Interviewer: What chemical problem does this site pose?

Designer: On carbon monoxide dehydrogenase subunit G from Alphaproteobacteria, it mixes exposed hydrophobic side chains with lysines and arginines. A binder has to cover the greasy parts while leaving polar groups either solvated or paired.

Interviewer: The target sequence is: MKLEDSVILPCGRETAWAALNDPEILRQCIPGCEELTQDAPDHMTAKVTLKVGPVKARFAGDVTLSEINAPESYVLSGEGKGGVAGFAKGSAHVRLEEAGPEETVLHYSASADVGGKLAQIGSRLLDATAQKLARQFFDKFRDAVADDEATDA

The starting minibinder, 64 residues long, is: PLYSGISEEEFREALRTLARMAKAGDEEALLDKYIELVKSAGITGDPEEFHRRAEELFEEFKRQ

Folding the sequences together gives this model.
Amino acid sequence: MKLEDSVILPCGRETAWAALNDPEILRQCIPGCEELTQDAPDHMTAKVTLKVGPVKARFAGDVTLSEINAPESYVLSGEGKGGVAGFAKGSAHVRLEEAGPEETVLHYSASADVGGKLAQIGSRLLDATAQKLARQFFDKFRDAVADDEATDA
Amino acid sequence: PLYSGISEEEFREALRTLARMAKAGDEEALLDKYIELVKSAGITGDPEEFHRRAEELFEEFKRQ
């Protein structure tokens, strides 16, 4: 499945970049995230519980950052296993565009593959779930960066 | 309509069965049963709304 969109963030690009690289902010924004641990500067492990209708699927996996061009862009790559539910893997390119001193446009393009039993639900329902998860993440992310707009103390 | 392949009664009964399976600890069977429901339902409306309705009934029946 593939997703492309843009989100307007009420903060400067440096603030948005710091938040994108802050594991605590990411943990708060990822729907169903139970654990997110940074093992290395470019690697995290995660445990996530996703709901697909009435069914919960628990995934454990890795997230890797690559092609890092601070404070502008990077590639997120991930892979997770959910036991009998199957597996998921994907990647996302994220790019931050300055639109003003307190305005940044986040552009993302992402793709993912789902295998195993969960894939049998069909692409229509899986795409809807993916769109919902992305919307939830970026809503929380926008709120998080709005709260982090600090001035001189 | 949200689906065309089953009746509202059939939809509700399927979710009641899923709730019973969840209470019995049949987690693997839950996914199989939901896949079966999705395939038989013939979803014609908003997929996100279908998931939401299914989750609502599932939780309602779990409380019974």
């Amino acid at each position: 499945m593939k997703l492309e969109d843009s989100v307007i963030l009420p903060c400067g690009r440096e603030t948005a970049w710091a938040a994108l690289n802050d594991p605590e902010i990411l943990r708060q924004c990822i729907p169903g995230c139970e654990e997110l641990t940074q093992d290395a500067p470019d690697h995290m492990t995660a445990k996530v519980t996703l709901k697909v209708g009435p069914v919960k699927a628990r995934f454990a996996g890795d997230v890797t950052l690559s092609e890092i061009n601070a404070p502008e862009s990077y590639v997120l790559s991930g892979e997770g296993k959910g036991g009998v539910a199957g597996f998921a893997k994907g990647s996302a390119h994220v790019r931050l565009e300055e639109a003003g001193p307190e305005e940044t446009v986040l552009h993302y393009s992402a793709s993912a593959d789902v295998g195993g039993k969960l894939a049998q639900i069909g692409s229509r329902l899986l795409d809807a779930t993916a769109q919902k998860l992305a919307r939830q993440f970026f809503d929380k992310f926008r709120d998080a960066v709005a709260d982090d707009e600090a001035t001189d103390a | 309509p949200l689906y065309s392949g089953i009746s509202e009664e059939e939809f509700r009964e399927a979710l009641r069965t899923l709730a019973r399976m969840a209470k019995a600890g049949d987690e693997e069977a839950l996914l199989d049963k939901y896949i079966e429901l999705v395939k038989s339902a013939g979803i014609t409306g908003d997929p996100e709304e279908f998931h939401r309705r299914a989750e609502e009934l599932f939780e309602e029946f779990k409380r019974q």

What evidence do we have?

Designer: Every structure and every effect on binding here is computed, with nothing measured. Each step is compared with the template, meaning the best design so far.

Interviewer: Is binding preserved, improved or reduced by L to E at position 31?

Designer: Preserved, in the prediction. In the binder's second helix, L31 rests against target V55, A85 and K117. Glutamate keeps V55 and reaches target V84, although hydrogen bonds to target R124 and G53 disappear elsewhere. The template keeps leucine.

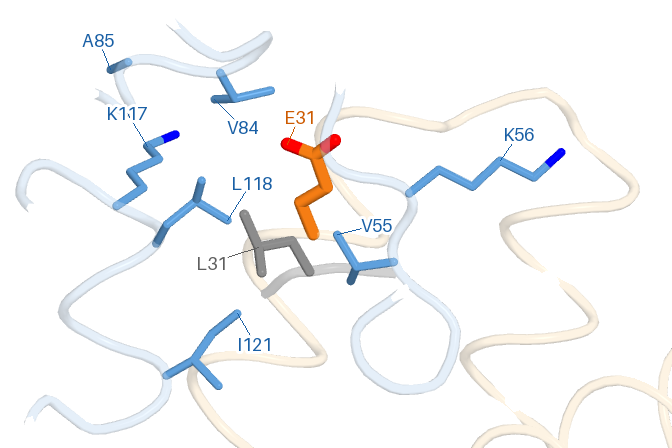
L to E at position 31 near target V55, V84, A85 and K117, with the old side chain gray, the new one orange and target residues blue. In every panel, a dashed line is a polar contact in that particular model; the text follows the consensus of the predictions, so the two can differ.

Interviewer: Is E to N at position 48 a favourable change?

Designer: It is predicted to be neutral. E48, in the binder's third helix, lies against target K132, while the shorter asparagine meets target A128. The negative charge seems dispensable, but with no gain, E48 stays.

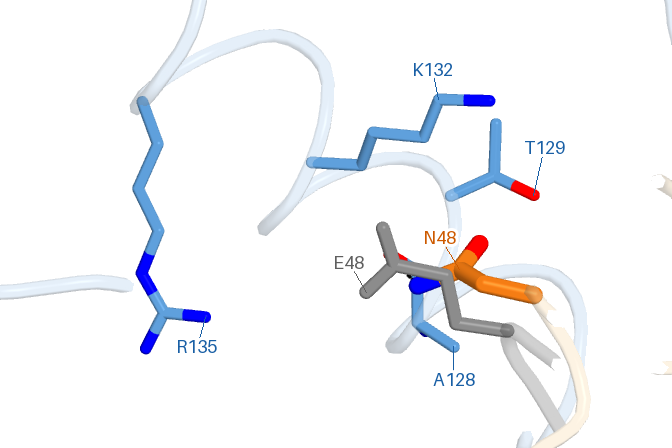
E to N at position 48, with target A128, K132 and R135.

Interviewer: Evaluate Y to E at position 34 together with I to R at position 43.

Designer: The pair probably underperforms the template by a wide margin. Binder Y34 covers target G53, P54 and V55, and binder I43, in a loop, touches target L125. The variant cannot be placed reliably, so its contacts are unknown. Putting charges against nonpolar surface is a plausible cause, but neither change can be blamed alone. Both are dropped.

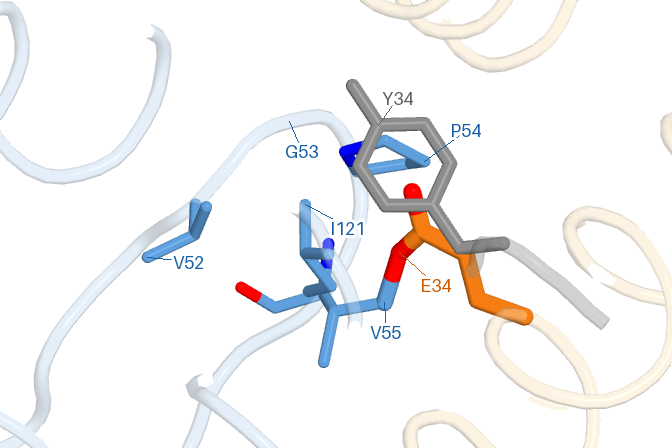
Y to E at position 34, with target G53, P54 and V55.

Interviewer: What do E to I at position 28 and E to R at position 48 do to affinity?

Designer: Predicted affinity holds steady. Isoleucine touches target V84 just as glutamate does, and position 48 shifts from target K132 to A128. Binder E55 gains a salt bridge to K132, which may offset bringing arginine near a basic patch. Neither change is kept.

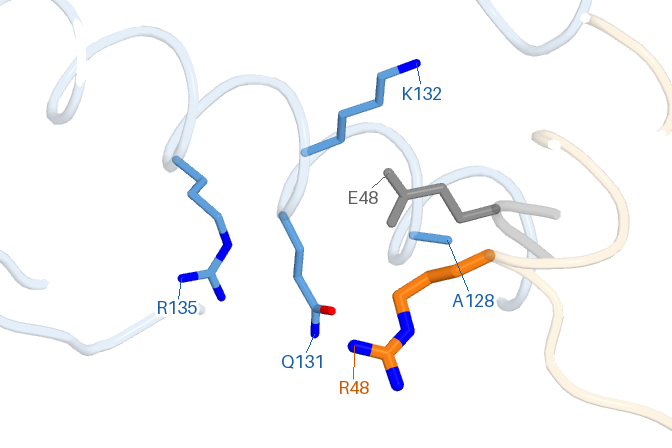
E to R at position 48, with target A128, K132 and R135.

Interviewer: How do I to R at position 35 and K to R at position 39 alter recognition?

Designer: Modelled recognition is unchanged. Binder I35 leans on target K117 and Q120. Arginine there hydrogen-bonds to Q120 and touches target I121, but puts its positive charge beside K117, so gain and cost may cancel. Position 39 loses its faint contact with Q120. The template stands.

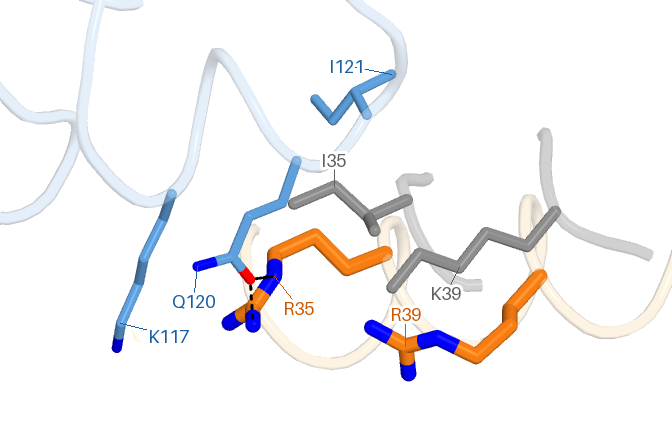
I to R at position 35 and K to R at position 39, with target K117, Q120 and I121.

Interviewer: With K to E at position 39, does the binder become less sticky?

Designer: No, it is predicted to be equally sticky. Lysine and glutamate both merely graze target Q120, which probably explains why reversing the charge matters so little. K39 stays.

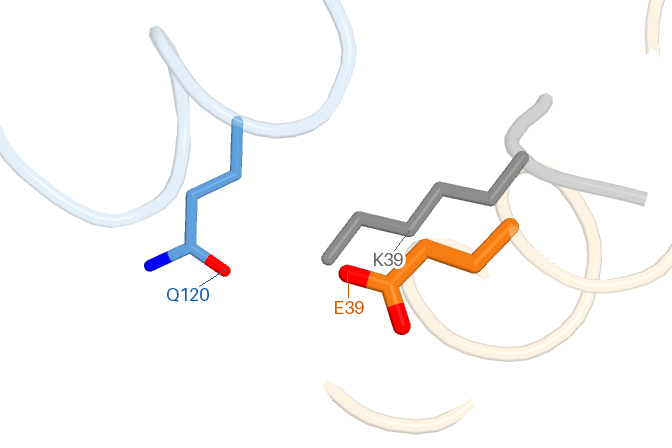
K to E at position 39, with target Q120.

Interviewer: Does E to Q at position 28 preserve, improve or reduce binding?

Designer: Computed binding is preserved. Glutamate sits against target V84, and the uncharged glutamine only brushes it. With isoleucine also tolerated, this position seems undemanding. The template keeps E28.

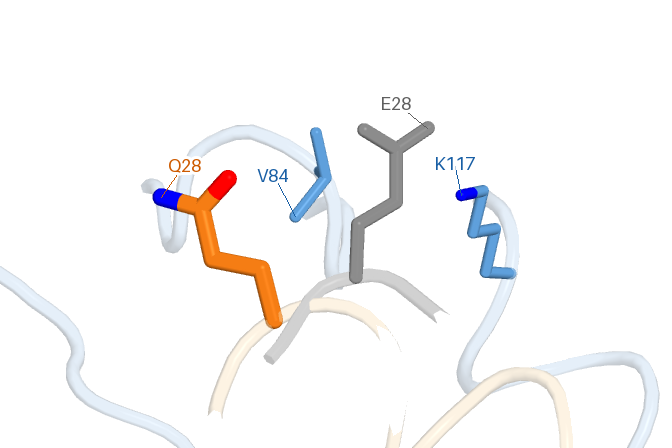
E to Q at position 28, with target V84 and K117.

Interviewer: Are I to V at position 35 and A to K at position 54 favourable together?

Designer: No, the prediction is unfavourable. The smaller valine keeps target Q120 but loses K117, while position 54 goes from skimming target P54 to skimming G53. Binder Y34 also loses target V55, and binder H51 loses target V52 and its hydrogen bond to G53. The fit there seems to loosen, though either change could be responsible. Both are discarded.

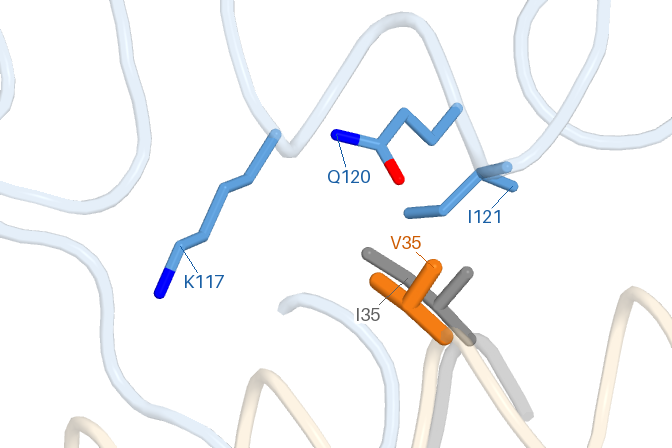
I to V at position 35, with target K117, Q120 and I121.

Interviewer: How does H to Q at position 51 compare with the template?

Designer: It is predicted to outperform it by a large margin. From the third helix, histidine contacts target V52, G53 and L125 and hydrogen-bonds to the G53 backbone. Glutamine keeps that packing but bonds instead to the L125 backbone and target T129. Its flexible amide can donate and accept hydrogen bonds, which probably suits the polar groups on this target helix. Binder Y34 also gains target I121, and binder F50 gains L125. This becomes the template.

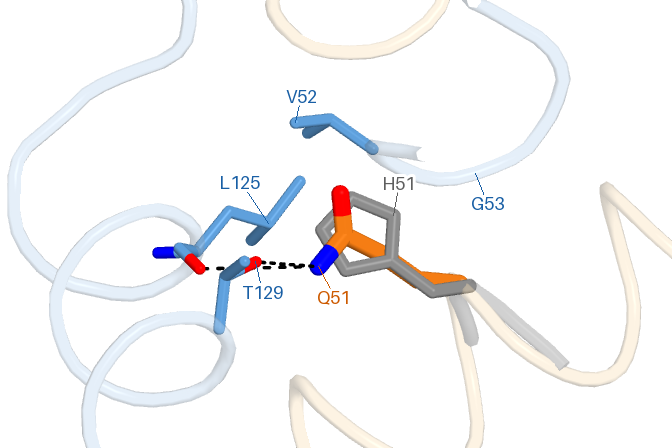
H to Q at position 51, with target V52, G53, L125 and T129.

Interviewer: What happens to affinity with K to R at position 39 and K to L at position 62?

Designer: Nothing meaningful is predicted. Arginine, like lysine, hardly reaches target Q120, and neither residue at 62 has a lasting contact with the target. Neither change carries forward.

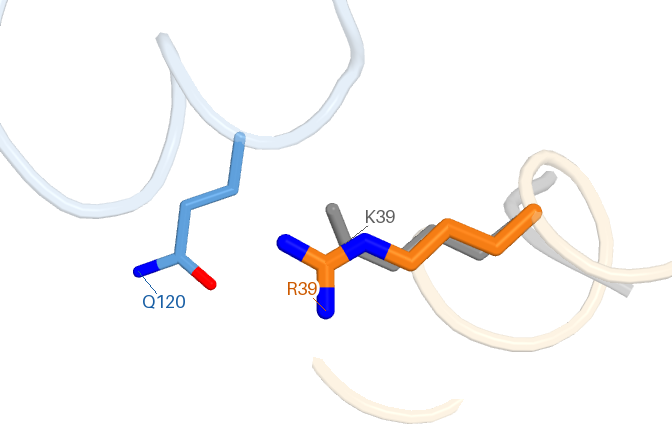
K to R at position 39, with target Q120.

Interviewer: How does G to K at position 45 affect recognition?

Designer: Recognition is unchanged in the model. This loop glycine makes a backbone hydrogen bond to target R124. Lysine only grazes R124, but the backbone of binder T44 takes up the bond, apparently compensating. G45 stays.

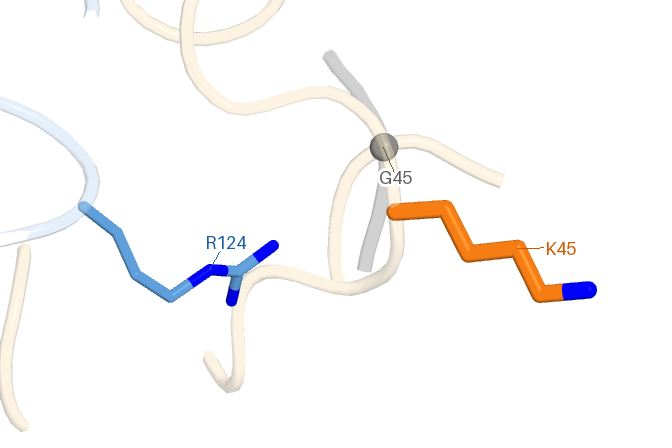
G to K at position 45, with target R124.

Interviewer: Does S to T at position 7 make the binder less sticky?

Designer: No, it is expected to stick equally well. Neither residue at this loop position engages the target consistently, so the extra methyl group has little to offer. Serine remains.

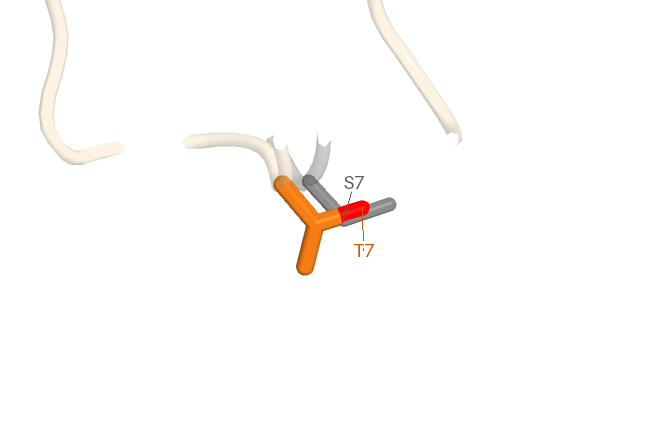
S to T at position 7, with no target residue near enough to draw.

Interviewer: Is binding preserved, improved or reduced after L to S at position 31?

Designer: The prediction is preserved binding. Serine retains target V55 and trades leucine's packing against target A85 and K117 for a hydrogen bond to K117. That polar contact may repay the lost surface. The template is unchanged.

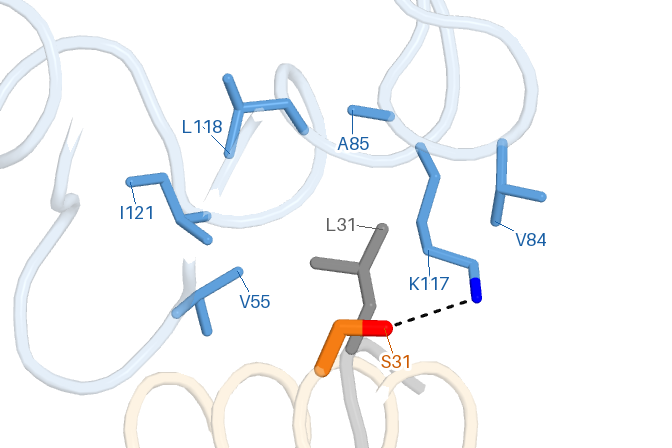
L to S at position 31, with target V55, A85 and K117.

Interviewer: Would you call Y to I at position 34 favourable?

Designer: No, it is predicted to be strongly unfavourable. In this template, tyrosine spans target P54, V55 and I121. Isoleucine keeps P54 and V55 but misses I121, while binder F50, Q51 and E55 lose target L125, V52 and G53, respectively. Hydrophobicity alone seems insufficient, and the ring's reach probably supports the surrounding fit. Y34 stays.

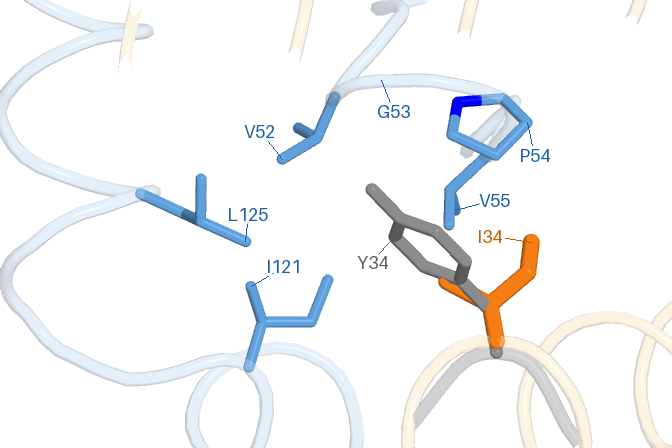
Y to I at position 34, with target P54, V55 and I121.

Interviewer: Evaluate L to Y at position 31 against the template.

Designer: It probably matches it. Tyrosine keeps leucine's partners, adds target K56, V84 and L118, and hydrogen-bonds to the K56 backbone. The contacts don't explain why this earns nothing, though glutamate and serine are neutral here too. Leucine is retained.

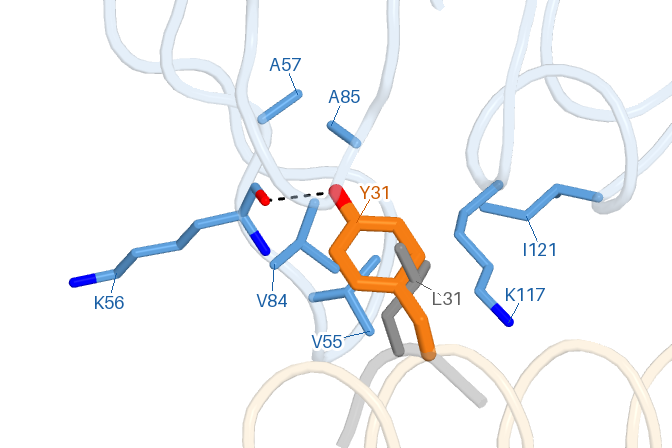
L to Y at position 31, with target V55, K56, V84 and K117.

Interviewer: What does F to M at position 50 do to affinity?

Designer: It lowers predicted affinity. Both side chains touch target L125, but binder Q51 loses target V52, binder E28 loses a salt bridge to target K117, and binder E55 switches its bridge from target K51 to K132. The rigid ring may hold the third helix in position better than flexible methionine. F50 stays.

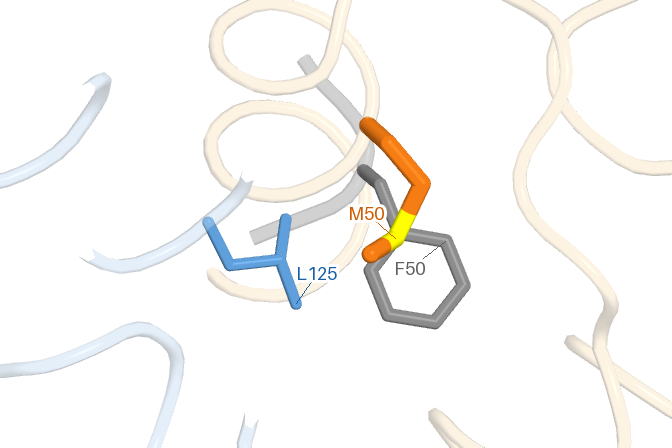
F to M at position 50, with target L125.

Interviewer: How do L to T at position 30 and R to N at position 52 alter recognition?

Designer: Predicted recognition improves. Threonine eases away from target V55, which leucine lies against. Arginine at 52 has no stable partner, whereas asparagine hydrogen-bonds to target K132, and binder A54 settles against target P54. Replacing a positive charge with a hydrogen-bond acceptor near lysine makes chemical sense, but the changes are not tested separately. Both enter the template.

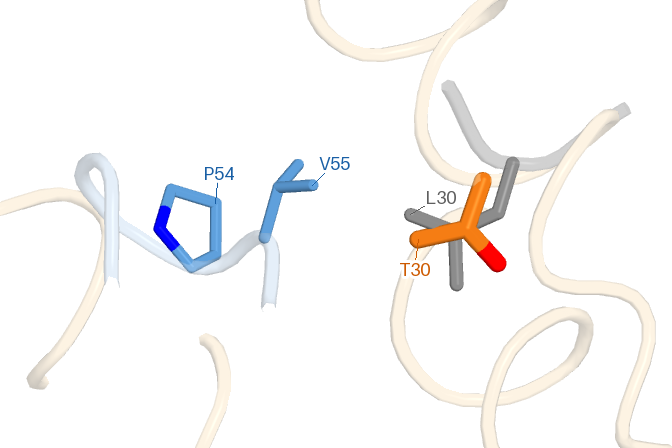
L to T at position 30, with target P54 and V55.

Interviewer: Is the binder less sticky with D to N at position 32?

Designer: No, equally sticky by computation. Aspartate lies against target K117 and forms a salt bridge with it. Asparagine offers a hydrogen bond instead, which appears to be enough. The template keeps D32.

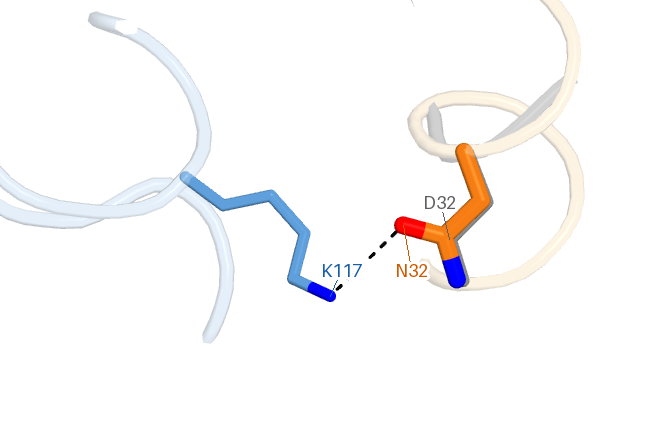
D to N at position 32, with target K117.

Interviewer: Does F to V at position 58 leave binding preserved, improved or reduced?

Designer: Improved, according to the prediction. Both residues contact target P54 from the third helix. With valine, binder L18 replaces binder L15 against P54, and binder L31 reaches target L118. The smaller side chain may let the helices settle better around the proline. Valine is carried forward.

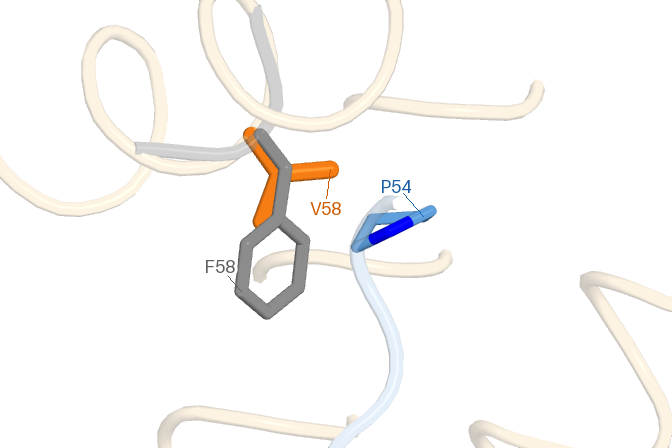
F to V at position 58, with target P54.

Interviewer: Which design is best overall?

Designer: The one combining L to T at position 30, H to Q at position 51, R to N at position 52 and F to V at position 58. It is predicted to bind far better than the start, with a confidently modelled interface.

Its sequence is: PLYSGISEEEFREALRTLARMAKAGDEEATLDKYIELVKSAGITGDPEEFQNRAEELVEEFKRQ

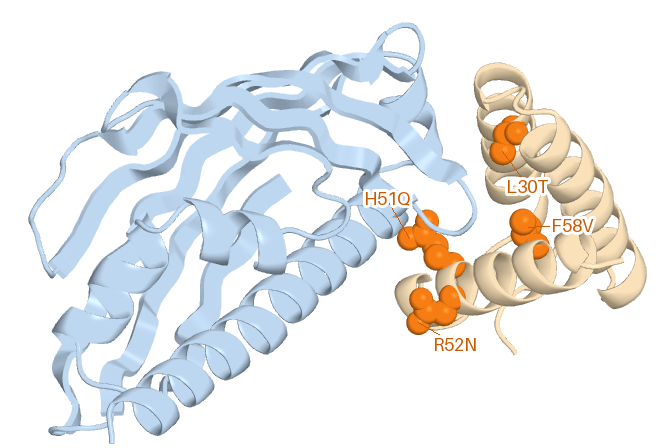
The final complex, with the target pale blue, the binder pale orange and side chains that differ from the start as orange spheres.

Interviewer: What does this target want from a binder?

Designer: The predictions favour nonpolar cover over target P54, V55, I121 and L125, with well-placed amides beside it. On the binder, that means tyrosine at 34 for its reach, phenylalanine over methionine at 50, and compact valine over phenylalanine at 58. Glutamine at 51 gives the largest gain, and in the final model it links the target's G53 and L125 backbones with T129. Threonine at 30 and asparagine at 52 are favoured as a pair.

Around that centre, the binder's acidic residues meet the target's lysines and arginines, though the charges at 28, 32 and 48 each appear replaceable. Binder positions 31 and 39 tolerate varied chemistry without benefit. The predictions argue against giving up the rings at 34 and 50, introducing charges at 34 and 43 together, or combining valine at 35 with lysine at 54.